# A nanobody against a bacterial DUF3303 domain-containing protein

The starting design is a 117-residue nanobody that rests all three CDR loops and part of its framework against helices and loops of the target, a bacterial DUF3303 domain-containing protein. Every structure and change in binding here is computed, not measured.

Target sequence: MQHYLIVWSFPTVEGSWQSCPGFADYINGGCPGDQFDGFALQYRVCEPISGSGVAIVQATDIGKVWAHLGPWIEGYGIQFEVNAVVTDREFASMWPAVEAAAAVV

Starting design: QVQLQESGGGLVEAGGSLRLSCLGSGLVSSIYDEGWFRQAPGKEREFVASIQVKFGGTNYADSVKGRFTISRDNAKNTVYLQMSSLKPEDTAVYYCAGWLKEMKWVWGQGTQVTVSS

The predicted pose of the binder on its target:
Amino acid sequence: MQHYLIVWSFPTVEGSWQSCPGFADYINGGCPGDQFDGFALQYRVCEPISGSGVAIVQATDIGKVWAHLGPWIEGYGIQFEVNAVVTDREFASMWPAVEAAAAVV
Amino acid sequence: QVQLQESGGGLVEAGGSLRLSCLGSGLVSSIYDEGWFRQAPGKEREFVASIQVKFGGTNYADSVKGRFTISRDNAKNTVYLQMSSLKPEDTAVYYCAGWLKEMKWVWGQGTQVTVSS
Repeated sequence: MQHYLIVWSFPTVEGSWQSCPGFADYINGGCPGDQFDGFALQYRVCEPISGSGVAIVQATDIGKVWAHLGPWIEGYGIQFEVNAVVTDREFASMWPAVEAAAAVV
Repeated sequence: QVQLQESGGGLVEAGGSLRLSCLGSGLVSSIYDEGWFRQAPGKEREFVASIQVKFGGTNYADSVKGRFTISRDNAKNTVYLQMSSLKPEDTAVYYCAGWLKEMKWVWGQGTQVTVSS
């Protein structure tokens, strides 16, 4: 499972405001799209004043991340930035190989 | 508009099995996710299981993991909940629900499941 950082934003305040009832309903209904085979949402925080937010997810591949985001893109036109990220422990475990590769140069 | 109709509820002994069905009709292409919720007397409605319509990904409440299986027949627009190792605490009205592209829930009328000891 790979970690991804997801940053969303609405292009307009009106779009953000219009999304609030639907997002509240989604959450109150148990967030059905937040967990599925090959995808798990770990954390989500919202910035409702700015119409943005951040999530950390795990997925087997970017296609699973796209499957999660698709309904939100289609339904609300939300803009997403998605970056592959690593945990602090993964960072530490990767460094010896990165250091070795840099030494060859 | 989307309509959902549950069937397959009934009385079953503890340890038994039951299969619920949910038939979708109308504009079913608007359903992104479909699933089951339940409500026991005096309790809030709680999530049981869900399935992605297009990708087949499934999700389960911890209380039913390993005992319940959700599946979907896309050709028949039907979602199934196979319940096994049933316990008295599984007694509830079970609701089929769909999460629509309009970002709202559509609900069935519910089917009673009663598990006797």

Numbering runs sequentially along each chain, not by an antibody scheme. In CDR1, Y32 lies against target P71 and hydrogen-bonds to target E74. In CDR2, Q52, F55 and N59 meet target F36, A67 and Q35, respectively, while framework F37 touches target G29. In CDR3, W99 covers target G22, D25, Y26 and W72, and M103 reaches target G22, W72 and Y76. Binder W105 rests on target D25, G29 and P32 and hydrogen-bonds to the D25 backbone.

## The CDR loops around target Y26 and P71

Step 1 tries W99->Y; binding to the target drops, per model. The variant cannot be placed reliably, so its contacts are unknown. In this starting pose, the larger ring may be needed to span target G22, D25, Y26 and W72. The starting design remains the running best.

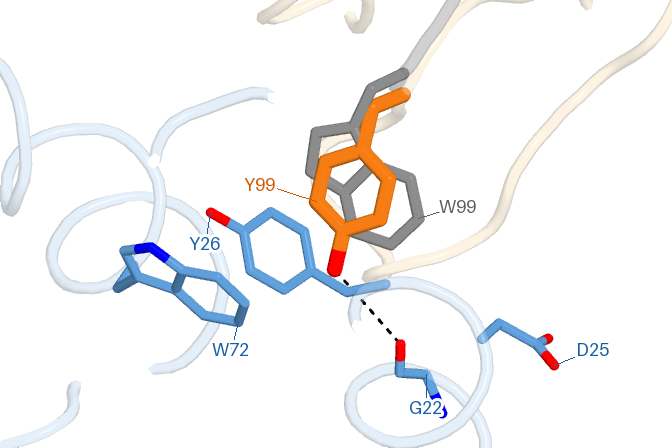
W99->Y beside target G22, D25, Y26 and W72, with the old side chain gray, the new one orange and target residues blue. Here and below, any dashes link polar atoms that lie close in one sampled model; the text follows the consensus of the predictions, so the two can differ.

In step 2, the D33->Y + Q52->F + W105->Q variant is predicted to associate far more readily than the running best. Binder D33 only grazes target P32 and G33, whereas tyrosine sits against both and reaches target Y26 and P71. Binder F52 keeps target F36 and adds target G33, while Q105 retains only side-on contact with target D25. The pose shifts, bringing binder F47 onto target G29 and G30 and letting binder S50 hydrogen-bond to the G29 backbone. Flat rings plausibly suit this surface of prolines, glycines and aromatics, though the gain belongs to the combination. All three substitutions carry forward.

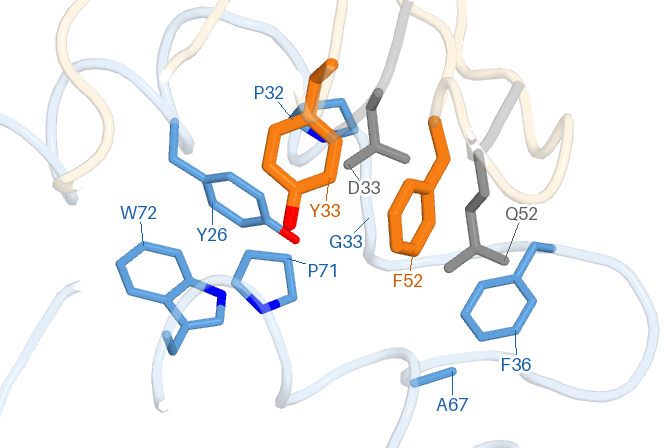
Q52->F and D33->Y among target Y26, P32, G33, F36 and P71.

Step 3 makes Y33->W + N59->L, and the predicted direction of binding is sharply downward. It enlarges the ring lying against target Y26, P32, G33 and P71 and removes the amide that bonds to the backbone of target C31. No dependable pose emerges to show which matters more.

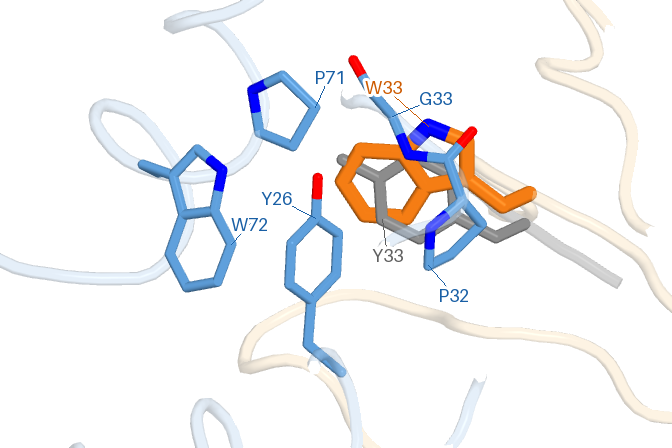
Y33->W near target Y26, P32, G33, P71 and W72.

Step 4 tries Y32->F; binding falls, per model. The ring still meets target P71 and touches E74, but without a hydroxyl it cannot hydrogen-bond to that glutamate. Binder N59 also loses its bond to target C31. The hydroxyl appears useful, and Y32 stays.

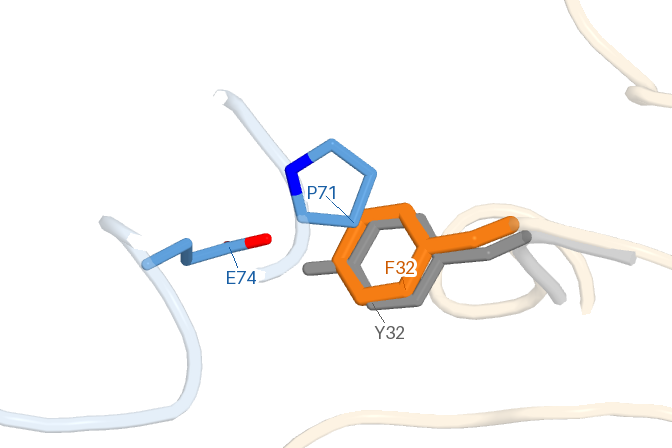
Y32->F beside target P71 and E74.

## CDR2 and target F36

In step 5, the F52->P + F55->L variant is expected to associate less readily than the running best. Leucine preserves the contacts with target F36 and A67, but proline merely brushes target P32, Q35 and F36, where phenylalanine lies firmly against G33 and F36. That points to position 52, although the pair does not isolate it.

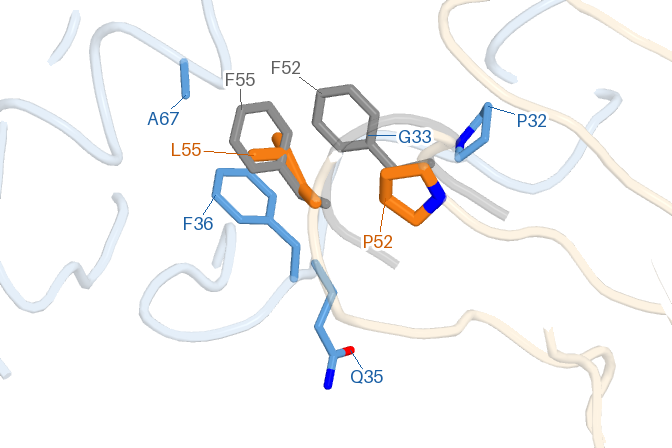
F52->P and F55->L near target P32, G33, Q35, F36 and A67.

Step 6 makes F52->I alone, and modelled binding heads steeply downward. Isoleucine holds target F36 but leaves G33, and binder S50 and N59 lose their hydrogen bonds to the target backbone. Hydrophobicity alone seems insufficient: a flat ring can lie over a glycine in a way that a branched chain may not. F52 stays.

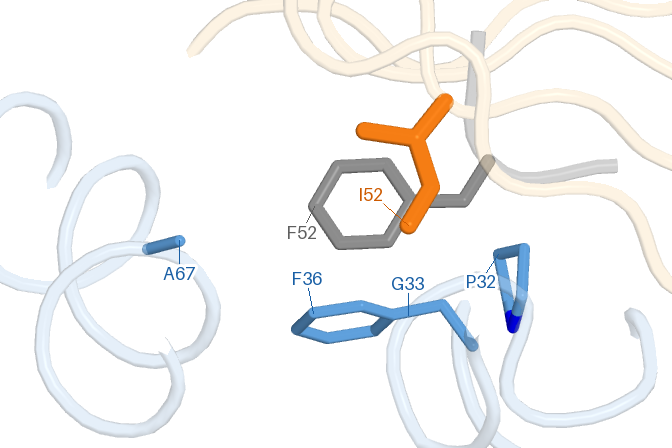
F52->I near target P32, G33, F36 and A67.

## The polar contacts at target D25 and Y76

Step 7 tries S50->T + E102->Y + Q105->K; binding holds about steady, per model. Threonine keeps contact with target P32 but gives up serine's bond to the G29 backbone. Tyrosine meets target G75 and Y76 as glutamate does, and the hydrogen bond to Y76 survives, being made by the binder backbone. Lysine takes over the contact with target D25. None of these is carried forward.

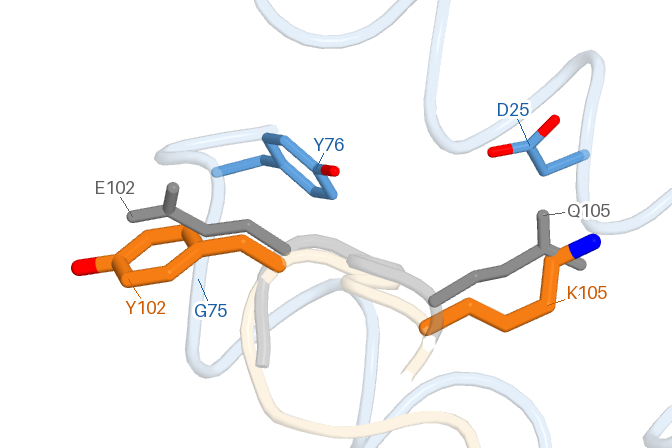
E102->Y and Q105->K with target D25, G75 and Y76.

In step 8, the Q105->H variant is predicted to associate less readily than the running best. Both side chains touch target D25, and binder M103 even gains target Y76, so the contacts do not explain the decline.

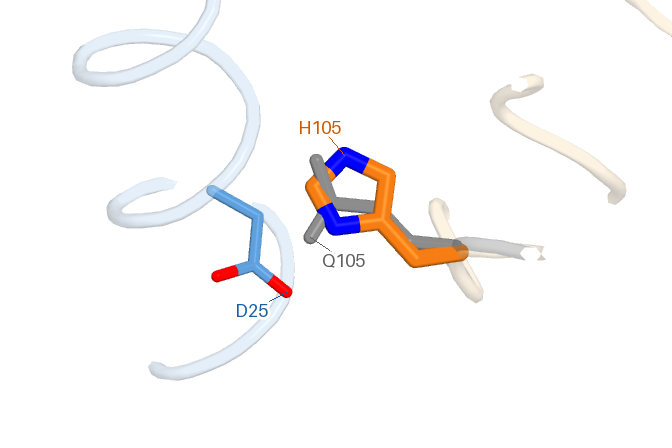
Q105->H beside target D25.

## CDR1 and CDR2 along the target loop from G30 to F36

Step 9 combines Y32->F + F52->Q + G57->L, and the computed direction is strongly downward. The hydrogen bond to target E74 disappears, and position 52 trades its ring contacts with target G33 and F36 for a bond to the backbone of target A67. Leucine reaches target F36, which glycine only skims, but binder Y33 slips off target Y26 and binder F47 off target G29. The new contacts apparently do not repay these losses.

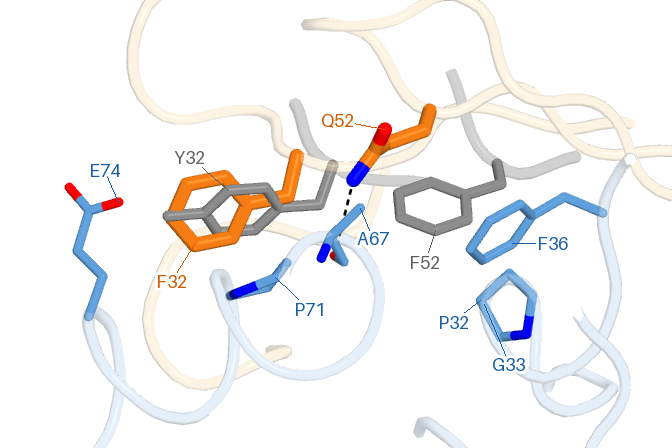
F52->Q and Y32->F with target G33, F36, A67, P71 and E74.

Step 10 tries V28->I + Y32->L + Y33->W; binding drops steeply, per model. Position 28 has no lasting contact in either form. Leucine touches target P71 and Y76 but cannot bond to E74. Tryptophan keeps tyrosine's partners and adds target W72, yet binder F47 and S50 lose target G29, and binder N59 loses target C31. The bulkier ring may displace its neighbors, which would also fit step 3, but it is never tested alone.

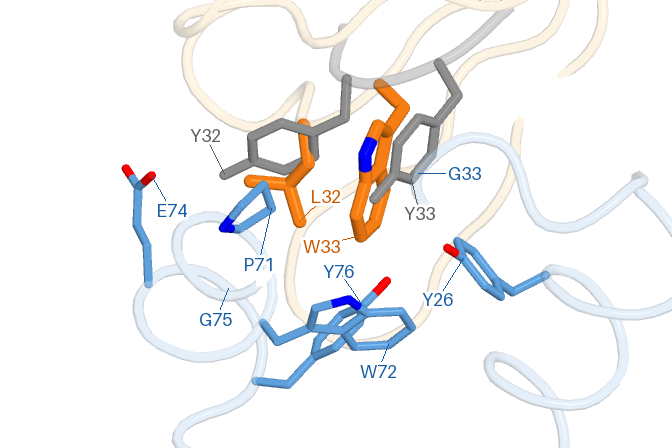
Y33->W and Y32->L among target Y26, G33, P71, W72, E74 and Y76.

In step 11, the S50->F + N59->F variant is expected to associate far less readily than the running best. Serine and asparagine hydrogen-bond to the backbone of target G29 and C31, respectively. Phenylalanines cannot do so and may be too large for the space, though the variant's placement is too uncertain to tell. The step 2 design remains the running best.

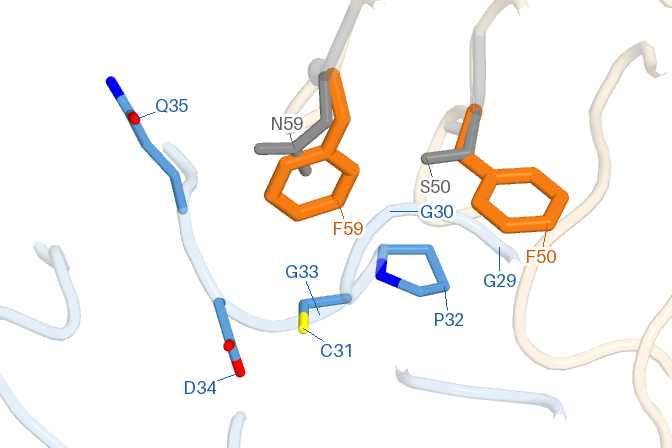
N59->F and S50->F, with the variant laid onto the earlier design's pose, beside target G29 through Q35.

## CDR2 and CDR3 at target F36, G75 and P32

Step 12 makes F55->E + E102->Q, and predicted binding moves upward. Glutamate at 55 keeps contact with target F36 and A67, so a ring seems unnecessary there. Glutamine at 102 retains the contacts with target G75 and Y76 and adds a hydrogen bond to the G75 backbone. An amide can donate to a backbone carbonyl where a carboxylate cannot, which may contribute, but neither substitution is isolated. Both join the running best.

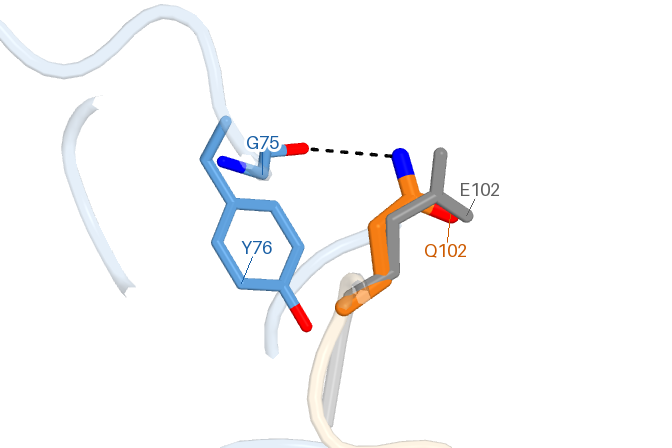
E102->Q beside target G75 and Y76.

Step 13 tries S50->Q + I51->T; binding falls sharply, per model. Glutamine still touches target P32 but lacks the bond to G29, and position 51 loses its faint contact with P32. Binder F47 leaves target G29 and G30, and binder Y33 leaves target P71, although binder E55 gains a salt bridge to target K64. A longer side chain at 50 may wedge the surfaces apart, or threonine may unsettle CDR2.

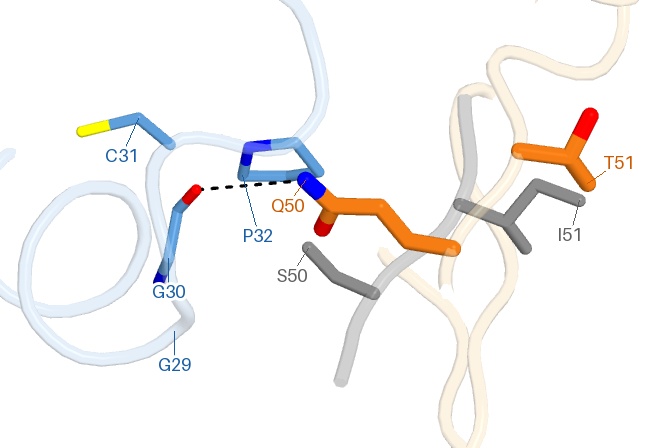
S50->Q and I51->T near target G29, G30, C31 and P32.

## The target surface from G22 to P32

In step 14, the W99->Y variant is predicted to associate more readily than the running best. In the current pose, tryptophan touches target G29 and bonds to the backbone of target D25. Tyrosine keeps that bond and settles against D25 itself, while binder S50 loses its bond to target G29. The same substitution fares worse in step 1, where tryptophan covers a different set of residues, so the preferred ring probably depends on the pose. Y99 carries forward.

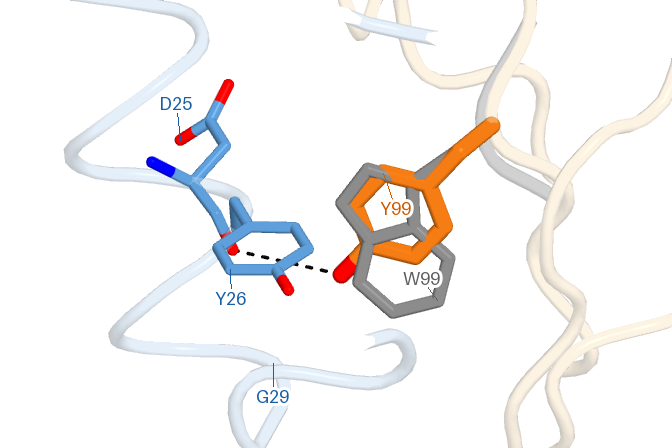
W99->Y beside target D25, Y26 and G29.

Step 15 makes S50->G, and the modelled direction is sharply downward. Serine now simply rests against target P32, yet removing its side chain leaves no trustworthy pose. Together with the threonine, glutamine and phenylalanine variants, this suggests a small space that needs filling but not overfilling.

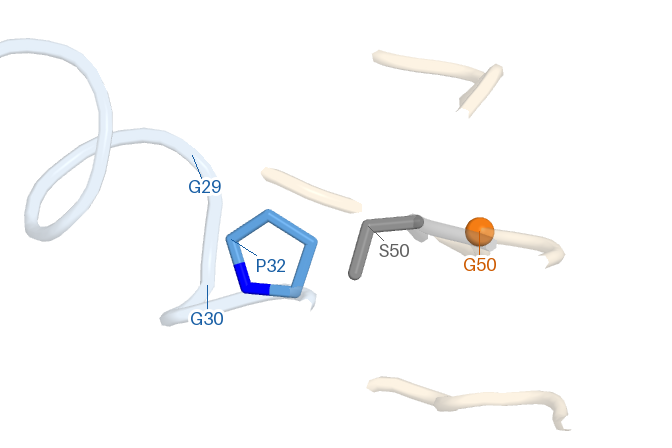
S50->G near target G29, G30 and P32.

Step 16 tries Y32->P + M103->L; binding drops, per model. Proline keeps target P71 but forfeits the bond to E74. Leucine retains methionine's contacts with target G22 and W72 and exchanges P71 for Y26 and Y76, while binder K101 loses target G75. The missing hydroxyl echoes step 4, though leucine's share is unknown.

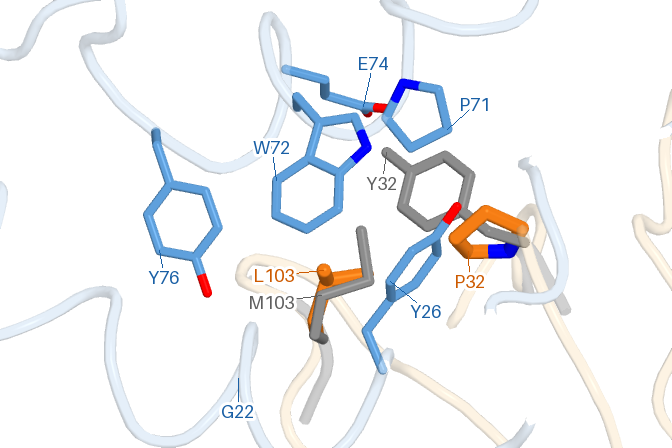
M103->L and Y32->P among target G22, Y26, P71, W72, E74 and Y76.

In step 17, the Q105->K variant is expected to associate about as readily as the running best. Lysine touches target D25 as glutamine does, with no salt bridge to it despite their opposite charges. One appears instead between binder E55 and target K64, without an evident benefit. Q105 stays.

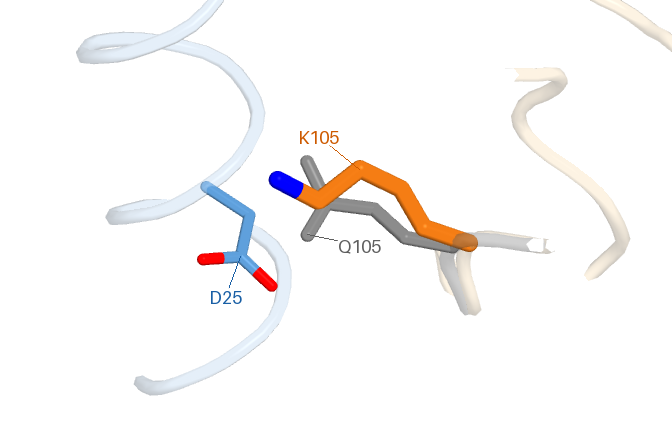
Q105->K beside target D25.

Step 18 makes Y99->N, and computed binding moves downward. Tyrosine's contact and hydrogen bond with target D25 both vanish, and asparagine finds no stable partner. It is probably too short to reach.

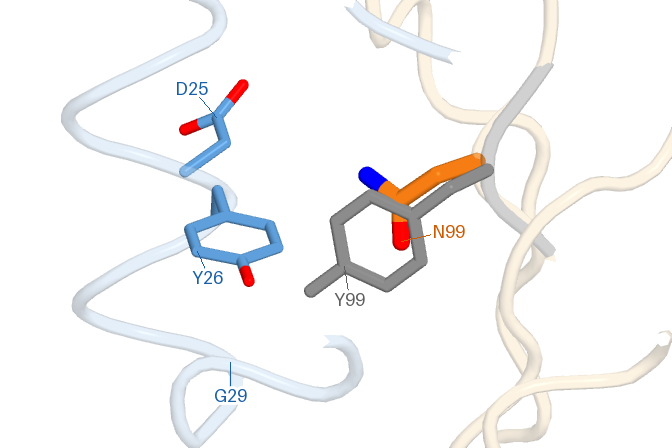
Y99->N near target D25, Y26 and G29.

Step 19 tries G57->Q + Y99->W; binding drops steeply, per model. Glutamine makes fuller contact than glycine with target Q35 and F36, while tryptophan leaves target D25 for G29 and P32. Binder Y33, S50 and N59 lose their holds on target P71, P32 and G30, respectively. Undoing step 14 likely explains part of the loss, and added bulk at 57 may disturb the fit further.

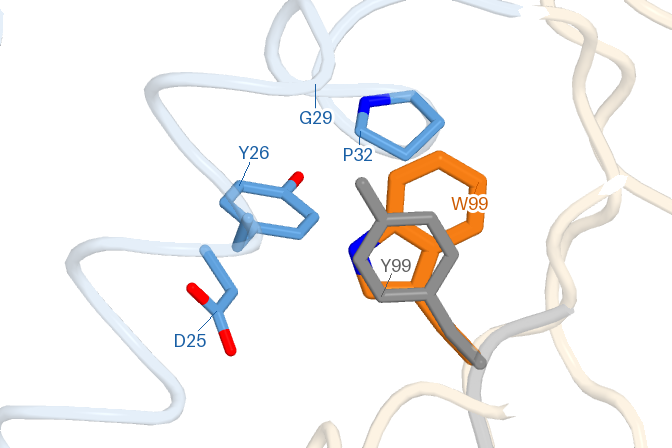
Y99->W near target D25, Y26, G29 and P32.

## The whole interface

The overall best is the step 14 design, carrying D33->Y + Q52->F + F55->E + W99->Y + E102->Q + W105->Q. Its modelled interface is confident, and it is predicted to bind far better than the start.

Final design: QVQLQESGGGLVEAGGSLRLSCLGSGLVSSIYYEGWFRQAPGKEREFVASIFVKEGGTNYADSVKGRFTISRDNAKNTVYLQMSSLKPEDTAVYYCAGYLKQMKQVWGQGTQVTVSS

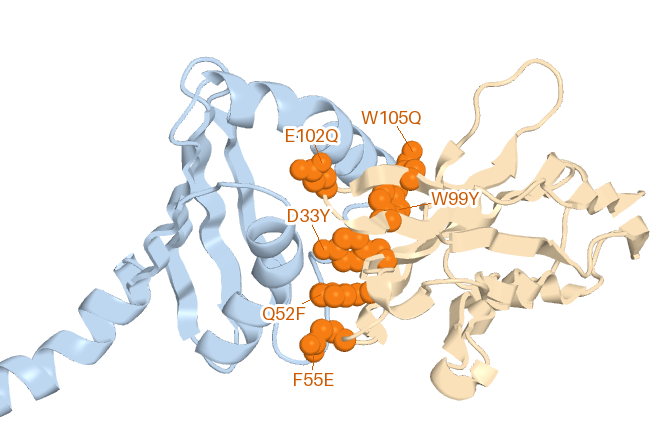
The final complex, with the target pale blue, the binder pale orange and side chains that differ from the start as orange spheres.

The predictions favor aromatic rings laid across the target's glycines, prolines and aromatics. Binder Y33 spans target Y26, P32, G33 and P71, binder F52 covers target G33 and F36, and framework F37 and F47 lie over target G29. Tyrosine suits binder position 32, where it pairs a ring on target P71 with a bond to E74, and, in this pose, position 99, where it reaches target D25.

Around those rings, the favored design has a small side chain at binder position 50, amides at 59 and 102 that bond to the target backbone, and methionine at 103 against target G22, P71 and W72. Binder position 55 accepts glutamate, and 105 accepts glutamine or lysine better than histidine.

The predictions argue against removing the ring at 52, the hydroxyl at 32, the reach at 99 or the side chain at 50. They also disfavor tryptophan at 33, bulky residues at 50 or 57 and hydrophobic ones at 59, although those warnings come only from combined substitutions.